The binder covers a largely helical, arginine-rich face of a bacterial winged helix-turn-helix domain-containing protein, along with the loops and strands beside it. It is a nanobody (VHH) of 120 residues, numbered sequentially along the chain rather than by an antibody scheme. All structures and outcomes here come from computational prediction of the interface, and none is measured.

Target sequence: RLQARWKDKPIALMPNEYRLLRYLMEQPGHVFSRGQLIAALGKNEQPIDERTVDAWVSRLRRALRDVGAGYPLRTVRSLGYVLDKP

Starting binder: QVQLQESGGGLVQAGGSLRLSCAASGSLSDILNMGWYRQAPGKQRELVAAITSDGYKDYANSVKGRFTISRDNAANTVYLQMNSLKPEDTAVYYCNVMDFNDYDEPDDYWGQGTQVTVSS

The first round makes D108→S in the binder's CDR3, where the aspartate forms a salt bridge with target R62. The substitution is predicted to weaken binding greatly, and the variant has no reliable pose. Serine is shorter and uncharged, so the lost pairing with R62 is the likely cause.

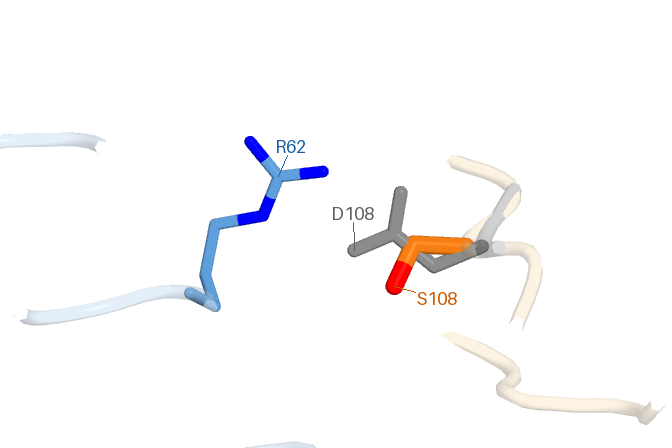
D108→S near target R62, laid onto the earlier pose, with the old side chain gray, the new one orange and the target blue. In every panel, a dashed line is a polar contact in that particular model; some don't hold up in repeat predictions, and the text doesn't count them.

Next comes N33→P/D108→A. In CDR1, N33 lies against target A55 and R59 and hydrogen-bonds to the latter, while D108 pairs with target R62. The predicted call is sharply reduced binding, with no dependable placement. Losing the charge at 108 may be enough, judging by the serine variant, so proline's own effect is unknown.

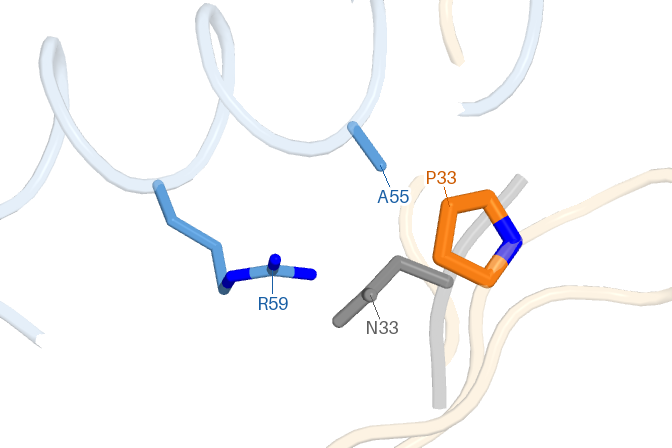
N33→P with target A55 and R59.

Round three tries M98→S in CDR3, replacing a methionine that rests on target S58, R59 and R62. The computed verdict is beneficial, and this becomes the running best. Serine only grazes target S58. Binder N33 gains a hydrogen bond to the backbone of target A55, although CDR2 loses contacts with target D49 and T52, and binder D58 nears the like-charged target E17. The contacts give no clear explanation, but a small side chain may let the binder settle better against the helix.

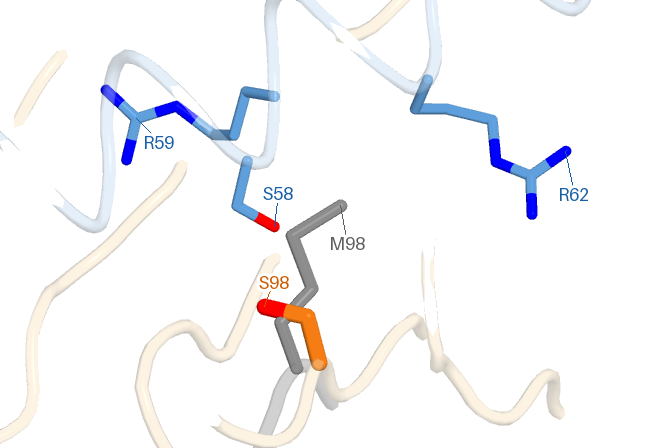
M98→S with target S58, R59 and R62.

Y59→V/D102→T alters two binder residues at the margins: Y59 brushes target M14 and P15, and D102 brushes target T75. As a variant of the running best, it is predicted to be a much weaker binder, and its pose is uncertain. Such faint contacts do not explain the drop, which could involve loop shape or lost negative charge.

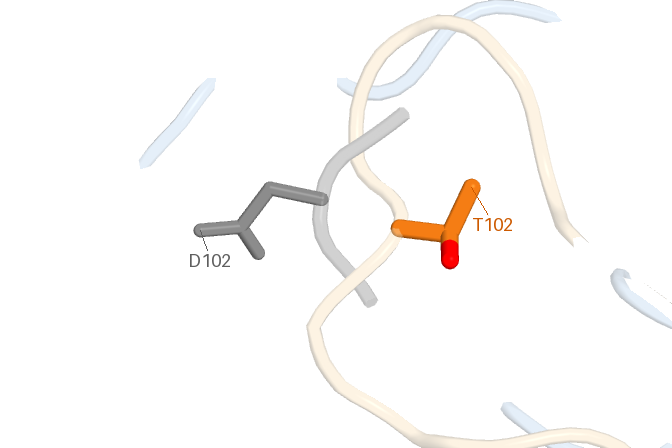
D102→T, with no target residue close enough to draw.

In L32→E/D104→N, the leucine being replaced sits on target D54 and A55. The aspartate forms a salt bridge with target R61, leans on R74 and hydrogen-bonds to the T75 backbone. Introduced into the binder, the pair gives a badly compromised predicted affinity and no trustworthy pose. Glutamate could be repelled by target D54, and asparagine cannot keep the salt bridge, so either may be responsible.

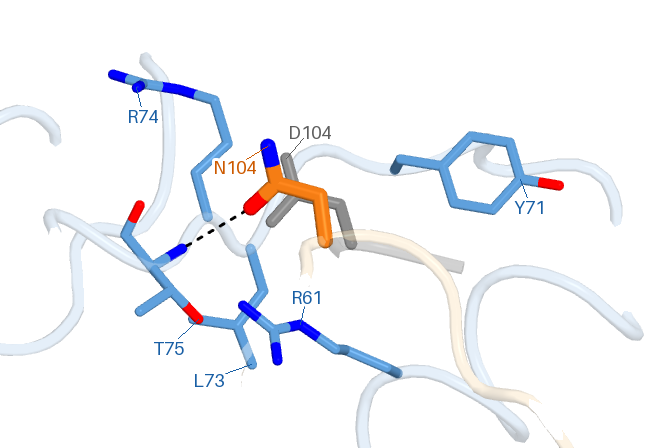
D104→N with target R61, Y71, L73, R74 and T75.

Round six makes L32→F/N33→F in CDR1. L32 touches target D54 and A55, and N33 hydrogen-bonds to target R59 and the A55 backbone. The pair weakens modelled binding severely, leaving no settled pose. Adjacent aromatic rings may crowd the helix, and phenylalanine cannot make the asparagine's hydrogen bonds.

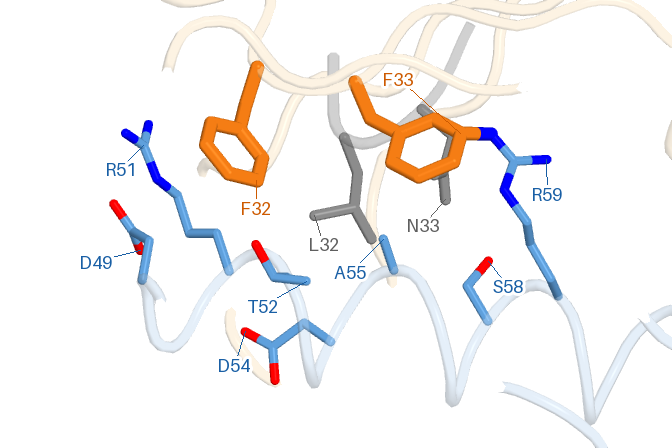
L32→F/N33→F with the target's R51, D54, A55, R59 and nearby residues.

N33→L changes only the asparagine that bonds to target A55 and R59. Binding is predicted to fall steeply, and the binder cannot be placed with confidence. Leucine is close to asparagine in size but nonpolar, which suggests that this position needs a polar partner for R59.

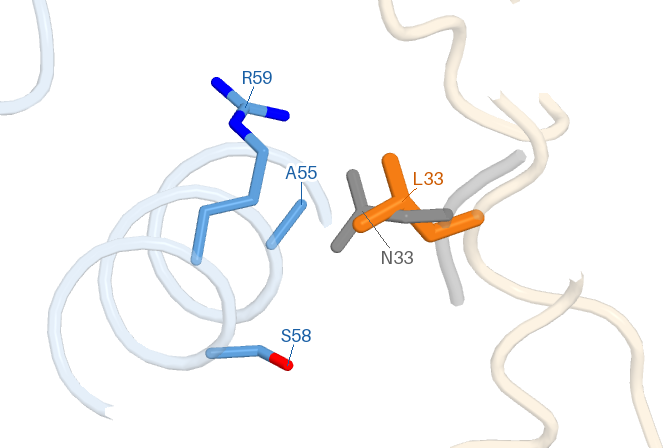
N33→L with target A55, S58 and R59.

L32→V shortens the CDR1 side chain lying on target D54 and A55. The computed verdict is strongly detrimental. Valine still touches both residues. Elsewhere, binder N33 loses its bond to the target A55 backbone, while binder Y56 and S98 gain hydrogen bonds to target N16 and S58, respectively. This mixed exchange does not account for so large a loss, though leucine's reach and shape may fit the helix better.

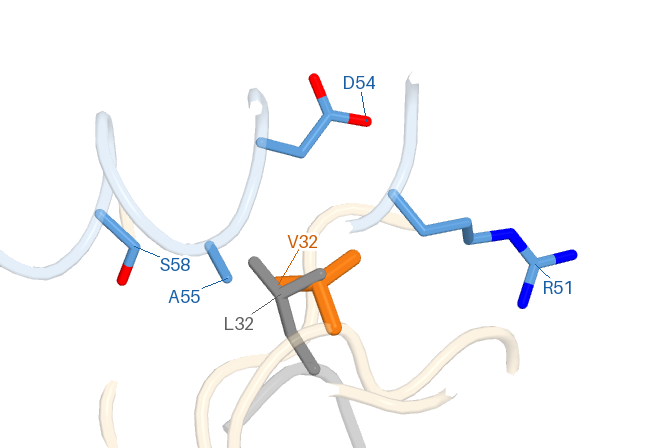
L32→V with target R51, D54, A55 and S58.

Round nine is D58→S/D104→A. In CDR2, D58 hydrogen-bonds to target N16 and W56 and forms a salt bridge with R59, while D104 engages target R61, R74 and T75. The variant is expected to bind far less well than the running best and has no reliable pose. Removing acidic partners from both arginines plausibly explains this, but the substitutions cannot be weighed separately.

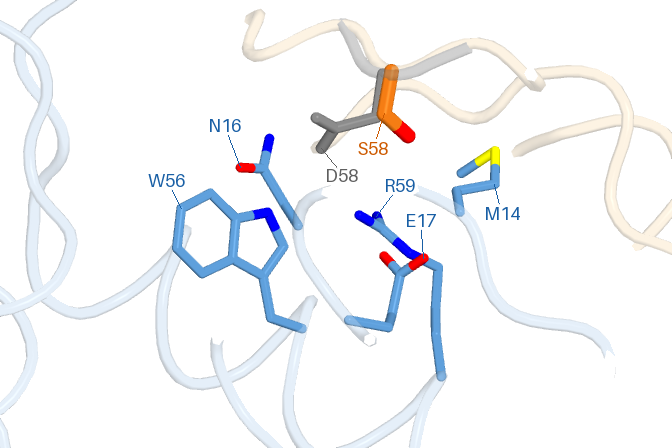
D58→S laid onto the earlier pose, with target M14, N16, E17, W56 and R59.

T52→I/E105→D replaces a CDR2 threonine that only skims target T52, A55 and R59, and a CDR3 glutamate resting on target Y71. Predicted affinity is improved, and both substitutions join the running best. Binder I52 packs against target T52, and D105 forms a salt bridge with target R65. Binder N33 gives up its bond to the target A55 backbone, and D104 leaves target R74. Fuller nonpolar packing and the new charge pair could each contribute.

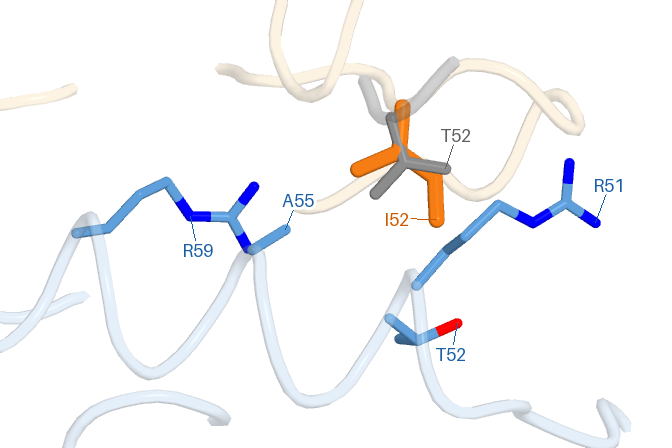
T52→I with target R51, T52, A55 and R59.

The next round tests N33→K/D54→N. Binder N33 hydrogen-bonds to target R59, and binder D54 sits near the like-charged target D49. Together the substitutions greatly weaken predicted binding, and no dependable pose emerges. Lysine would put a positive charge beside R59, which may outweigh any relief from neutralizing position 54, although that change could itself be harmful.

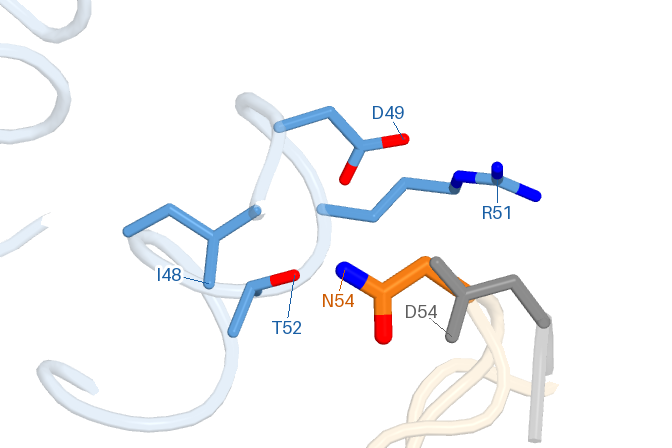
D54→N laid onto the earlier pose, with target I48, D49, R51 and T52.

I52→G/S98→M removes the isoleucine packed against target T52 and restores methionine where serine has no lasting contact. The predicted call is much reduced binding, with the pose unresolved. Glycine offers nothing to pack with and may loosen CDR2, while methionine reverses an earlier gain, so both are plausible causes.

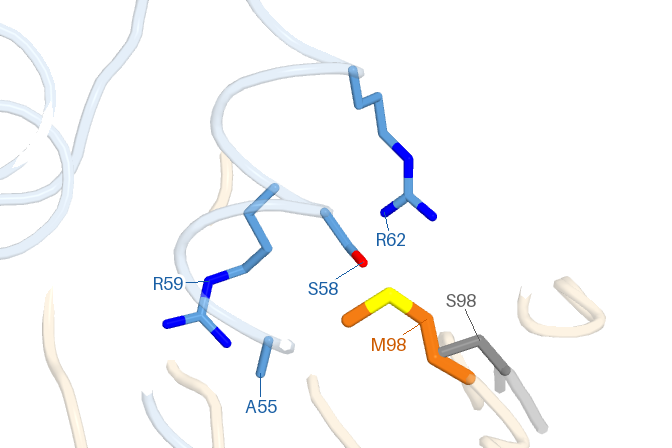
S98→M with target A55, S58, R59 and R62.

D58→E/D104→G lengthens the aspartate that bonds to target N16, W56 and R59, and removes the one that bonds to target R61 and T75. The modelled verdict is heavily detrimental, without a credible pose. Glutamate keeps the charge but may overreach its partners, and glycine forfeits the salt bridge. This round cannot show which matters more.

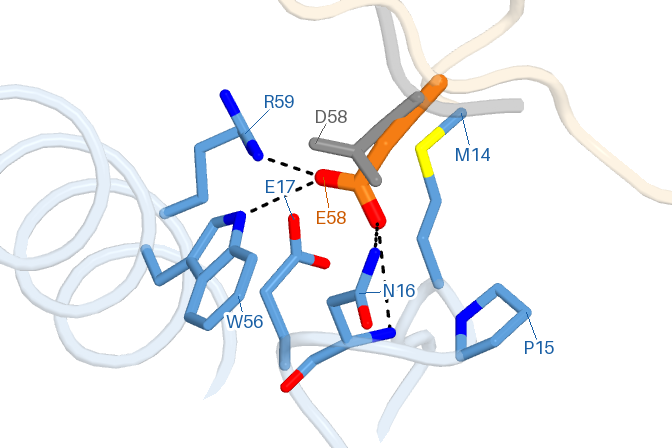
D58→E with the target's N16, E17, W56, R59 and nearby residues.

Round fourteen makes N33→E/P106→A. N33 touches target A55 and hydrogen-bonds to R59, while P106 in CDR3 only grazes target S58. The variant is predicted to be a stronger binder and becomes the running best. E33 forms a salt bridge with target R59, and A106 remains marginal. Binder D54 regains packing on target D49 and hydrogen bonding to target T52, while binder A50 leaves R59. Charge pairing at 33 fits the poor showing of the nonpolar and basic replacements, but alanine may also help by freeing the loop.

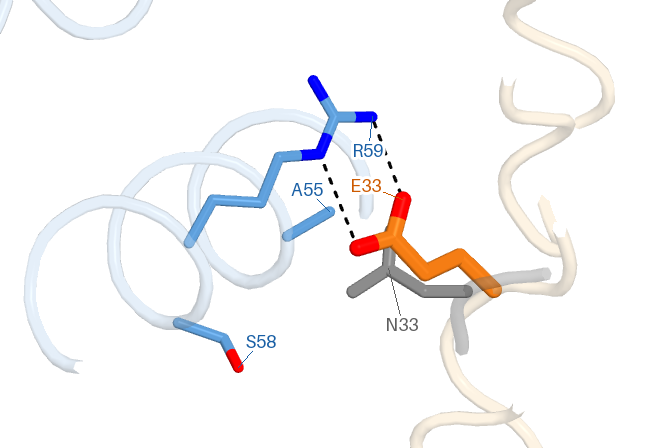
N33→E with target A55, S58 and R59.

D58→L/Y59→V changes neighbors in CDR2. D58 bonds to target N16, W56 and R59, whereas Y59 lightly touches target M14. The resulting affinity is predicted to be severely compromised. L58 lies against target R59 without the polar bonds, and V59 makes no steady contact. In the framework, Y37 gains a hydrogen bond to target R59, but Q44 loses its bond to the target P10 backbone and R45 its salt bridge with target D66. Losing the aspartate's network is a likely cause, though Y59→V also appeared in an earlier unfavorable pair.

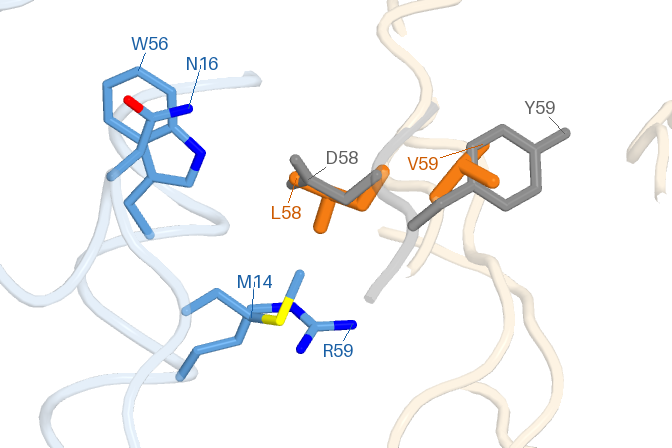
D58→L/Y59→V with target M14, N16, W56 and R59.

I52→Y replaces the isoleucine now nestled against target R51, T52 and A55. It weakens computed binding drastically and leaves the pose uncertain. The ring is probably too large for a space that accommodates threonine or isoleucine.

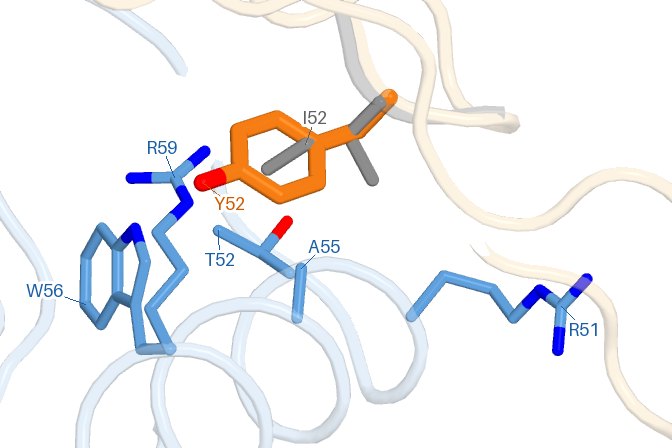
I52→Y laid onto the earlier pose, with target R51, T52, A55, W56 and R59.

The best design overall comes from round fourteen and carries N33→E/T52→I/M98→S/E105→D/P106→A. It is predicted to bind far better than the starting nanobody, with a moderately confident interface.

Final binder: QVQLQESGGGLVQAGGSLRLSCAASGSLSDILEMGWYRQAPGKQRELVAAIISDGYKDYANSVKGRFTISRDNAANTVYLQMNSLKPEDTAVYYCNVSDFNDYDDADDYWGQGTQVTVSS

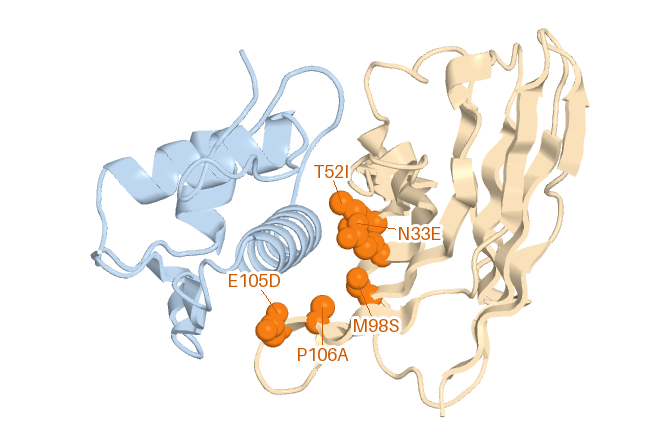
The final complex, with the target pale blue, the binder pale orange and side chains that differ from the start shown as orange spheres.

Against this target, the predictions favor acidic side chains facing the arginines. In the best design, binder D30 pairs with target R51, E33 and D58 with R59, D104 with R34, D105 with R61, and D108 with R62. The evidence is most direct for D108, which was changed alone. Every variant replacing binder D58 or D104 also fares much worse, but always with a second substitution present. The partners of D104 and D105 shift between models, so those exact pairings are less certain.

Around target A55, the predictions favor medium aliphatic side chains, with leucine at binder position 32 and isoleucine at 52, and they prefer a small serine to methionine at 98. Binder Y56 packs against target Q46, I48, T52 and W56, and framework R45 pairs with target D66, though neither is tested by substitution. They argue against removing the acids at 58, 104 and 108, placing a nonpolar or positive residue at 33, shortening L32 to valine, or putting a bulky ring at 52.